Pseudomonas makes a SAM-dependent methyltransferase, an enzyme that transfers methyl groups from S-adenosylmethionine, and the stretch used as the target here may be one domain of it. The binding site on it poses a mixed chemical problem. Greasy side chains and aromatic rings lie close to acidic and basic ones, so a binder must bury nonpolar surface while giving the nearby charges suitable partners. Nothing here was tested at the bench: the structures, and every judgment about binding, are a model's predictions.

Target sequence: MLELGCGDVRNLTALARKGYSLSGVDMVDSTVHSRQLNPWLKDMNFQQANILNYTPAPEGYDVLVCSEVLHFFTQDELQQVMPKIIGAVKPGGYIVLDLLSDLTRFFQETGESFVWDKEAGLSIQDSEGFFDRWLSGFDIVDFSHFFDKKSWPLTDSANLPIEPYTWQGTYVSVCAKKRK

Starting minibinder: MRRFFFEFDDDDDDDDRDFSFSARRRLILALINADINGVDAEEVLREFLAEYSDGIDDEDIEDLIDLYRTVIGR

Here is the predicted structure of the unmutated complex.
């Protein structure tokens, strides 16, 4: 199993079992604590990399997960990443993806909305069409939507943006099985 | 995003309206694992639902049964 943007490996931890081959990729290594505590994660393969520059082994994985990541890419960057992601899934394997869609951000002090210019900027409908196009070689297992809203900073965190903001959007989420 | 900060701040109770994105994803991954390894997917679903019985409304249960049926391909 490969997780792109694995973070602190919460998803991999939920699936960590004896004999499973687990791989994670993230720009930041947040795996050290979880790997020390969980014997099934001790020997996981972690690689610190930017997903744009990472090429997973073609047909190398039974399961590929890329969650809460893809919306941070521009649409041109998604065109670069998606062939590598879908190509890494074995025939009969699974892919789990989402796109945070209709994403908006508001400064907490003024309520003024803003956008980050290096993101996909997809509507819910665009994200649905995106998955229909890229996953045409897959059978859809699950296709769901989840609205979310979070504030930053939540509390006195020093590693947050200089100006506090709230974001909101809808995760368009898909699980699909690659045809044989 | 800082999901663990939000989760750390969220100790509000038995209101599990948030049987939701994270829990659904974990169930999907558990069912995928069952399919790959020939484990009984019905047993996986029963164990999962037992863990969430106090926080799942009837609509969420129906959605999970539909997901289970879709994953097993029956």
């Amino acid at each position: 199993m490969l997780e792109l943007g694995c973070g602190d490996v919460r998803n991999l931890t939920a699936l960590a079992r004896k004999g499973y081959s687990l791989s994670g990729v993230d720009m930041v290594d947040s795996t050290v604590h979880s790997r020390q505590l969980n014997p099934w994660l001790k020997d996981m393969n972690f690689q610190q990399a930017n997903i744009l520059n990472y090429t997973p082994a073609p047909e190398g994985y039974d399961v590929l997960v890329c969650s809460e990541v893809l919306h941070f890419f521009t649409q041109d960057e998604l065109q670069q990443v998606m062939p590598k992601i879908i190509g890494a899934v074995k025939p009969g394997g699974y892919i789990v993806l989402d796109l945070l869609s209709d994403l908006t951000r508001f400064f907490q002090e003024t309520g003024e909305s803003f956008v980050w210019d290096k993101e996909a900027g997809l509507s819910i409908q665009d994200s649905e069409g995106f998955f229909d196009r890229w996953l045409s070689g897959f059978d859809i297992v699950d296709f769901s939507h989840f609205f979310d809203k979070k504030s930053w900073p939540l509390t006195d965190s020093a590693n947050l943006p200089i100006e506090p903001y709230t974001w909101q959007g809808t995760y368009v989420s898909v699980c699909a099985k690659k045809r044989k | 995003m800082r999901r663990f900060f939000f989760e750390f701040d969220d100790d509000d109770d038995d209101d599990d309206r948030d049987f939701s994105f994270s829990a659904r994803r974990r169930l999907i991954l558990a069912l995928i694992n069952a399919d790959i390894n020939g484990v009984d997917a019905e047993e996986v679903l029963r164990e999962f639902l037992a863990e969430y019985s106090d926080g799942i409304d009837d609509e969420d249960i129906e959605d999970l049964i539909d997901l289970y049926r879709t994953v097993i391909g029956r």

On the target, Leu15, Val63, Val65 and Val96 offer nonpolar surface, Tyr20, Tyr94, Phe146 and Tyr171 offer rings, and Glu68, Asp98 and Asp142 bring negative charge. The starting binder met them mainly with its first helix. Binder Phe21 lay against Phe146 and Tyr171, Arg24 paired with Asp142, Arg25 paired with Glu68, and Leu29, Ile32 and Ile36 covered the greasy strip. Helix 3 added Leu67 and Thr70, while the binder's first twenty residues formed a loop rich in Phe and Asp. This design was the first template.

The first step combined Phe4Val/Leu29Val/Ile36Trp. In the template, Phe4 had no lasting contact with the target, Leu29 nestled among target Asn11, Leu15, Val65 and Val96, and Ile36 sat against Asp62 and Tyr94. The modelled interface deteriorated, and the template was kept. The model gave no reliable placement for the variant, so its new contacts cannot be read. Val is shorter than Leu and may have filled the greasy pocket less well, but the three mutations cannot be separated.

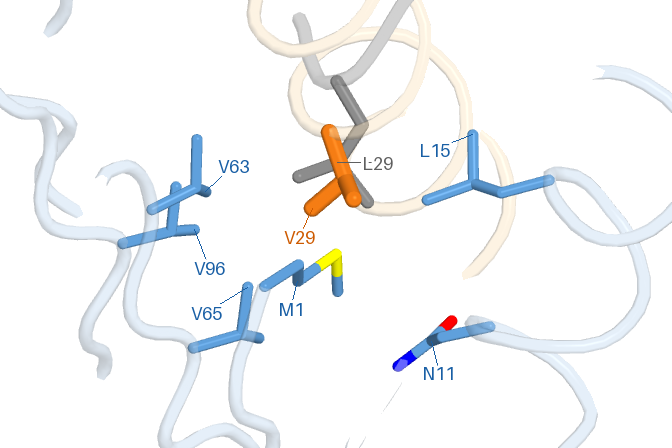
Close-up of Leu29Val, with the old side chain in gray, the new one in orange, and target residues Met1, Asn11, Leu15, Val63, Val65 and Val96 in blue. These views use one predicted model apiece and draw its polar contacts as dashes; some don't hold up in repeat predictions, and the text doesn't count them.

The next step made one mutation, Met1Trp, at the start of the binder's loop, where Met1 only grazed target Phe72. The predicted effect was neutral, so the template stayed. Trp1 now lay against target Met27 and Asn50. The larger ring found new neighbors, but probably at an edge that adds little.

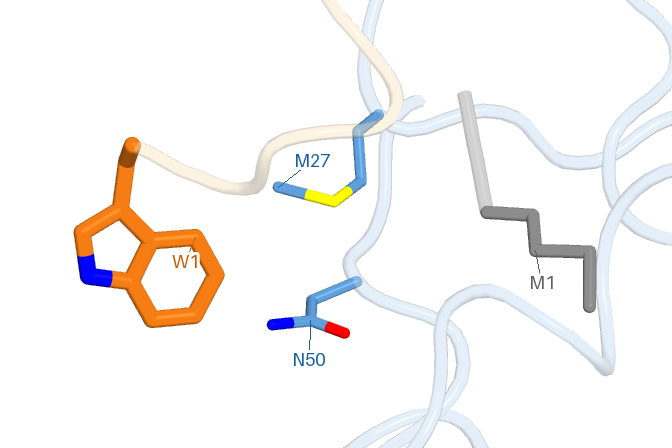
Close-up of Met1Trp, with the old binder laid onto the new pose and target residues Met27 and Asn50 drawn.

Phe5Pro/Arg25Leu/Arg26Met came next. Phe5, in the loop, made slight contact with target Leu154. On helix 1, Arg25 hydrogen-bonded to Asn11 and Ser67 and formed a salt bridge with Glu68, while Arg26 sat near the like charge of target Arg10. Together the mutations were predicted to be tolerated, with no real gain, and the template did not change. Pro5 rested on Phe72 and Trp116, Leu25 kept only light contacts, and Met26 reached Ala14. Removing the charge clash at 26 may have offset the lost salt bridge at 25.

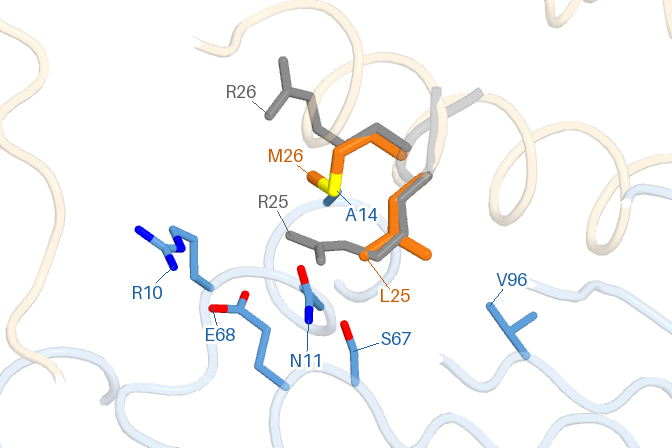
Close-up of Arg25Leu and Arg26Met, with target residues Arg10, Asn11, Ala14, Ser67, Glu68 and Val96 drawn.

Arg2Asn was then tried alone, at a loop position with no steady target contact. It left the prediction essentially unchanged, and the template was retained. Asn2 also found no steady partner. Phe4 and Phe6 gained contacts with target Val28 and Trp116 as the pose moved, but these brought no clear benefit.

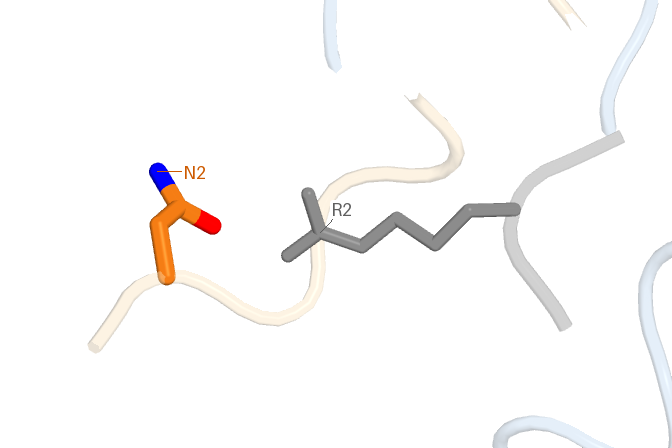
Close-up of Arg2Asn, with the old binder laid onto the new pose and no target residue close enough to be drawn.

Another single mutation, Glu7Leu, followed in the same loop, where Glu7 had no settled contact with the target. Again the modelled interface neither improved nor deteriorated noticeably, and the template stood. Leu7 made no steady contact either, which fits the small effect.

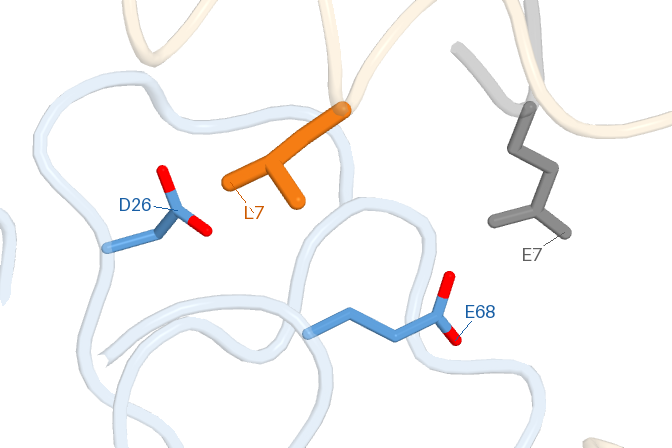
Close-up of Glu7Leu, with the old binder laid onto the new pose and target residues Asp26 and Glu68 drawn.

Arg2Asp/Phe21Leu/Leu29Ala was the next set. Arg2 still lacked a partner, Phe21 covered target Glu68, Asp98, Phe146 and Tyr171, and Leu29 filled the pocket around Leu15 and Val65. The combination was predicted to be damaging, so the template was unchanged. No trustworthy pose emerged. Phe21Leu removes a ring and Leu29Ala removes bulk, so lost nonpolar contact is a plausible cause, though the blame cannot be divided.

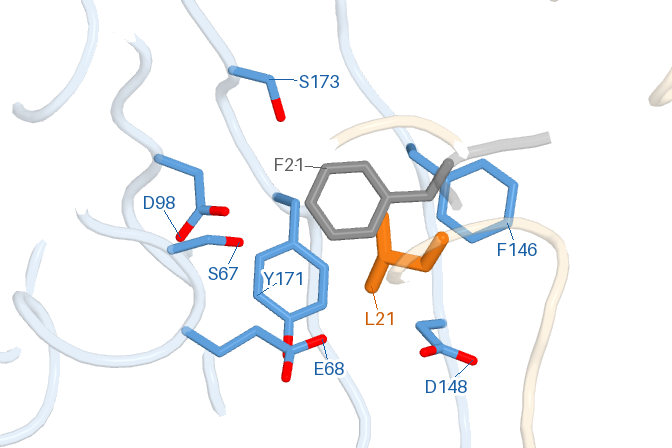
Close-up of Phe21Leu, with target residues Ser67, Glu68, Asp98, Phe146, Asp148, Tyr171 and Ser173 drawn.

The following step changed only the binder's last residue, Arg74Ser. Arg74 had made no steady contact with the target. The predicted effect was positive, and this variant became the template. Ser74 came lightly against target Tyr94, Val141 and Lys177. A small, neutral side chain may sit more easily near Lys177 than a positively charged Arg would.

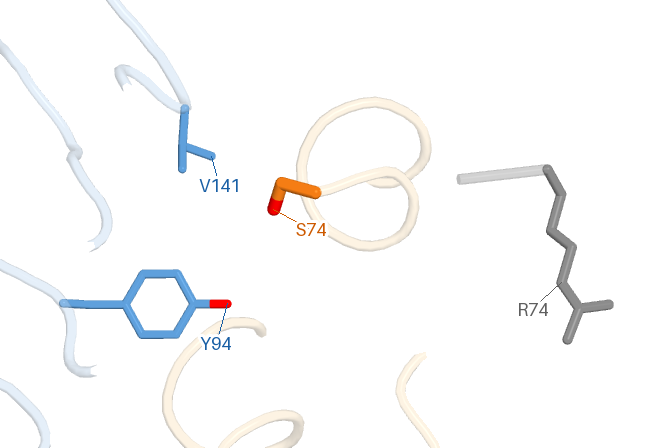
Close-up of Arg74Ser, with the old binder laid onto the new pose and target residues Tyr94 and Val141 drawn.

Asn37Ser, made alone on this new template, altered the end of helix 1, where Asn37 lay against target Tyr20. The modelled interface deteriorated, and the template was kept. Ser37 did hydrogen-bond to Tyr20, and neighboring Asn33 gained contacts with Leu15 and Tyr20, but Leu29 lost its contact with target Met1. The smaller side chain may have covered Tyr20 less well, so one added hydrogen bond was not enough.

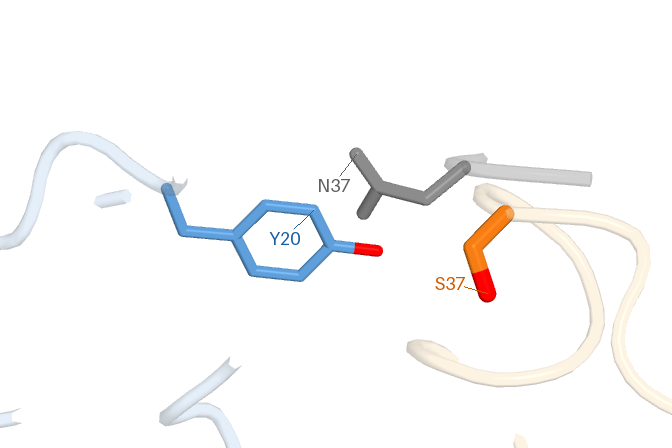
Close-up of Asn37Ser, with target residue Tyr20 drawn.

Next came Asp12Thr/Arg17Lys/Phe21Thr. Asp12, in the acidic loop, was close to the like charge of the binder's own Asp8, Arg17 brushed target Lys149, and Phe21 covered Asp98, Phe146 and Tyr171. This set was predicted to be strongly damaging, and the template remained in place. The model could not place the variant with confidence. Thr is much smaller than Phe and has no ring to set against Phe146 and Tyr171, which may have contributed.

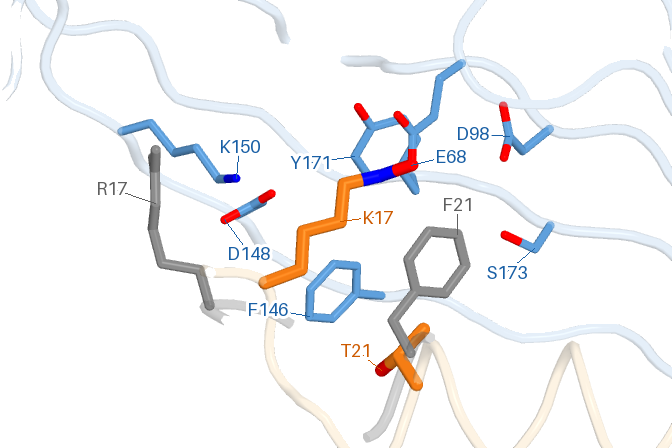
Close-up of Phe21Thr and Arg17Lys, with target residues Glu68, Asp98, Phe146, Asp148, Lys150, Tyr171 and Ser173 drawn.

The step after that joined Glu7Asp/Asp10Asn/Leu67Glu. In the current template, Glu7 lay against target Trp116 and Trp152, Asp10 had no steady contact, and Leu67 on helix 3 touched Asp142. The predicted effect was strongly negative, so the template did not move. There was again no dependable pose. Glu67 would bring a negative charge toward negatively charged Asp142, a likely but unisolated source of trouble.

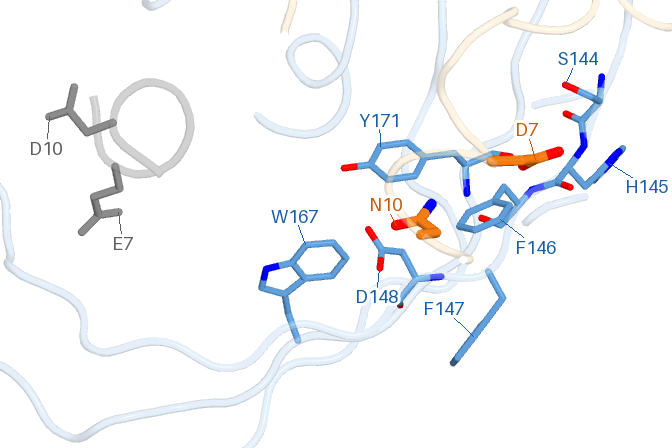
Close-up of Glu7Asp and Asp10Asn, with the variant laid onto the earlier design's pose and target residues Ser144, His145, Phe146, Phe147, Asp148, Trp167 and Tyr171 drawn.

Arg2Asn/Arg26His/Ile36Ala followed. Arg2 now touched target Met27 and Val28 lightly, Arg26 lay against Ala14 but near Arg10, and Ile36 covered Asp62 and Tyr94. The modelled interface deteriorated sharply, leaving the template as it was. The variant had no reliable placement. Arg2Asn had been neutral by itself on the first template, so suspicion falls more on the other two, perhaps on the nonpolar surface lost with Ile36Ala.

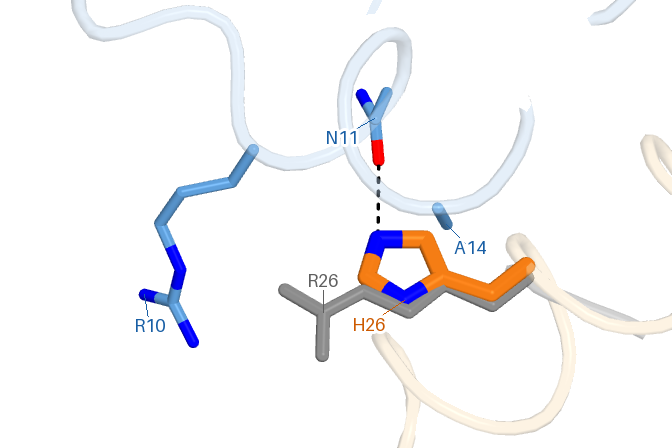
Close-up of Arg26His, with target residues Arg10, Asn11 and Ala14 drawn.

Asp18Arg/Leu29Ile/Asn33Met was then tried. Asp18, in the loop, touched nothing steadily, Leu29 contacted target Met1, Asn11, Val65 and Val96, and Asn33 lay against Tyr20. The set was predicted to be advantageous, and it became the new template. Arg18 still had no steady contact. Ile29 kept most of Leu29's contacts and reached Leu15, while Met33 spread over Met1, Leu15, Tyr20 and Val63. More nonpolar surface over a nonpolar patch is a reasonable explanation, although the three mutations were never separated.

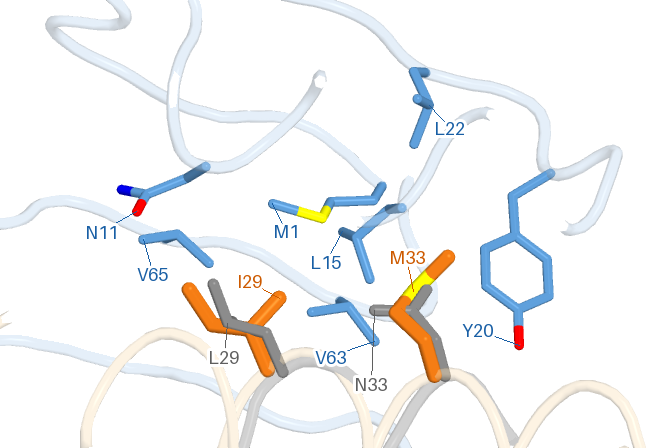
Close-up of Leu29Ile and Asn33Met, with target residues Met1, Asn11, Leu15, Tyr20, Leu22, Val63 and Val65 drawn.

On that template, the next step made Phe6Gln/Arg25Phe/Met33Trp. Phe6 lay against target Ile162, Arg25 bonded to Ser67 and paired with Glu68, and Met33 covered the Leu15, Tyr20 and Val63 patch. The combination was predicted to be severely damaging, and the template was retained. No confident arrangement was found. Trp is much bulkier than Met and may not fit at 33, but the other two mutations could matter as much.

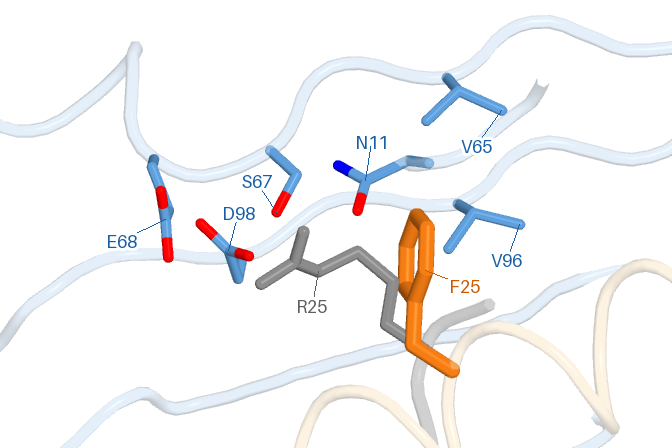
Close-up of Arg25Phe, with target residues Asn11, Val65, Ser67, Glu68, Val96 and Asp98 drawn.

Phe5Tyr/Asp12Glu/Ile36Arg was the next trio. Neither Phe5 nor Asp12 had a steady contact, while Ile36 still lay against target Asp62 and Tyr94. The predicted effect was negative, and the template stayed. Arg36 nevertheless kept both contacts, formed a salt bridge with Asp62 and hydrogen-bonded to the backbone of Gly92. Meanwhile binder Met1, Phe4 and Ile29 each lost a contact. Those losses may have outweighed the new charge pairing, though the contacts do not settle it.

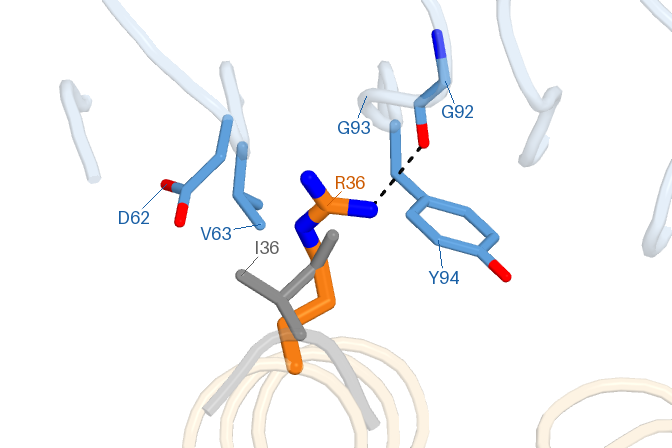
Close-up of Ile36Arg, with target residues Asp62, Val63, Gly92, Gly93 and Tyr94 drawn.

The following step brought in Phe6Tyr/Asp35Lys/Val39Glu. Phe6 lay against target Ile162, Asp35 on helix 1 hydrogen-bonded to Tyr94, and Val39, just past the helix, lay against Tyr20. The modelled interface improved, and this variant took over as the template. Tyr6 lightly touched Trp152. Lys35 kept a hydrogen bond to Tyr94 despite the like charge of Lys177, and Glu39 both covered Tyr20 and hydrogen-bonded to it. That added polar contact at 39 may have helped, but no mutation was tested alone.

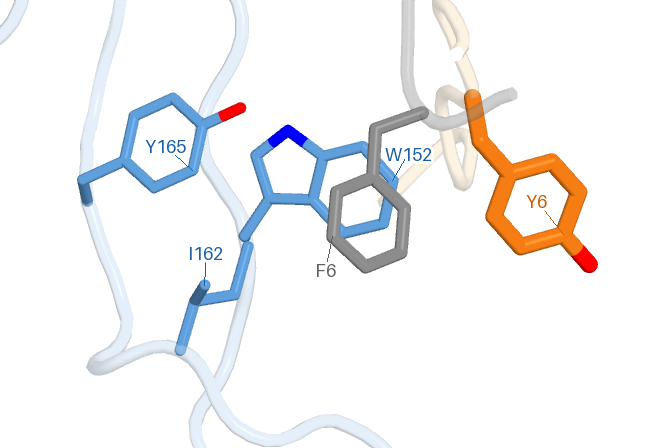
Close-up of Phe6Tyr, with target residues Trp152, Ile162 and Tyr165 drawn.

Phe5Pro/Phe21Arg/Arg26Gln was built on that template. Phe5 grazed target Phe72, Phe21 covered Asp98, Phe146, Tyr171 and Ser173, and Arg26 lay against Asn11. The set was predicted to be tolerated without a clear gain, so the template was unchanged. Arg21 kept Phe146 and Tyr171 and formed a salt bridge with Glu68, while Gln26 made only light contacts. The new charge pair may have made up for the lost ring.

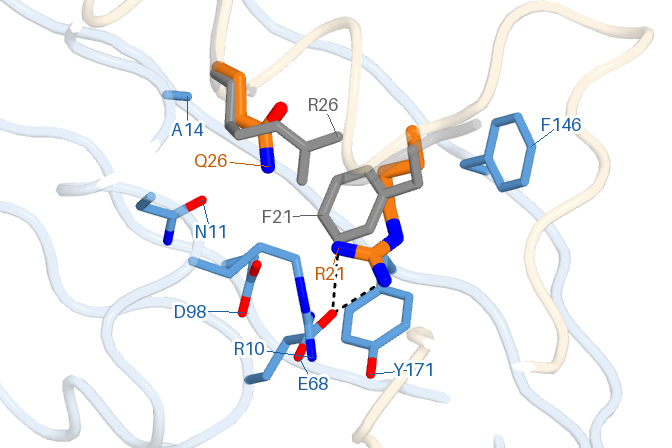
Close-up of Phe21Arg and Arg26Gln, with target residues Arg10, Asn11, Ala14, Glu68, Asp98, Phe146 and Tyr171 drawn.

The best design overall was therefore the variant carrying Phe6Tyr/Asp18Arg/Leu29Ile/Asn33Met/Asp35Lys/Val39Glu/Arg74Ser relative to the start. Its predicted improvement over the starting design was large, and its modelled interface was confident.

Final design: MRRFFYEFDDDDDDDDRRFSFSARRRLIIALIMAKINGEDAEEVLREFLAEYSDGIDDEDIEDLIDLYRTVIGS

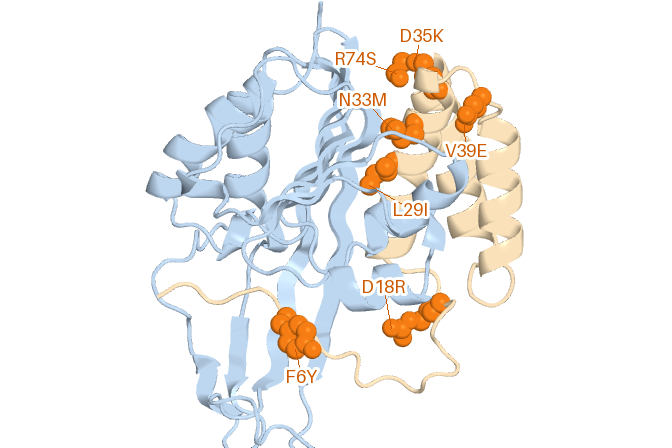
The whole final complex, with the target in pale blue, the binder in pale orange, and the side chains that differ from the start shown as orange spheres.

Taken together, the predictions favor a binder whose first helix carries the interface. Positions 29 and 33 face the nonpolar patch around target Leu15, Val63 and Val65. Ile at 29 and Met at 33 belonged to an improved set, whereas sets with Val or Ala at 29, or Trp at 33, did worse. Medium-sized, flexible or branched nonpolar side chains look like the sensible choice there. Ile36 is worth keeping against Asp62 and Tyr94, since every set that replaced it, with Trp, Ala or Arg, was predicted to be worse.

Near Phe146 and Tyr171, position 21 suits Phe. Arg was tolerated there in one set, while sets with Leu or Thr did worse. Arg24, which was never varied, pairs with Asp142 in the final model. Arg25 pairs with Glu68, yet a set with Leu at 25 was neutral, so that salt bridge may be helpful rather than essential. Around Tyr20, Asn37 has the clearest support, because Ser alone was worse; Glu39 offers both contact and a hydrogen bond, but its benefit was not isolated. At the end of the chain, Ser74 was favored over Arg by itself.

The main things to avoid are shrinking the nonpolar side chains that cover the greasy patch, crowding it with a very large ring, and placing negative charge at 67 beside Asp142. Because most of these mutations were made in groups, each is best treated as a hypothesis to test one mutation at a time.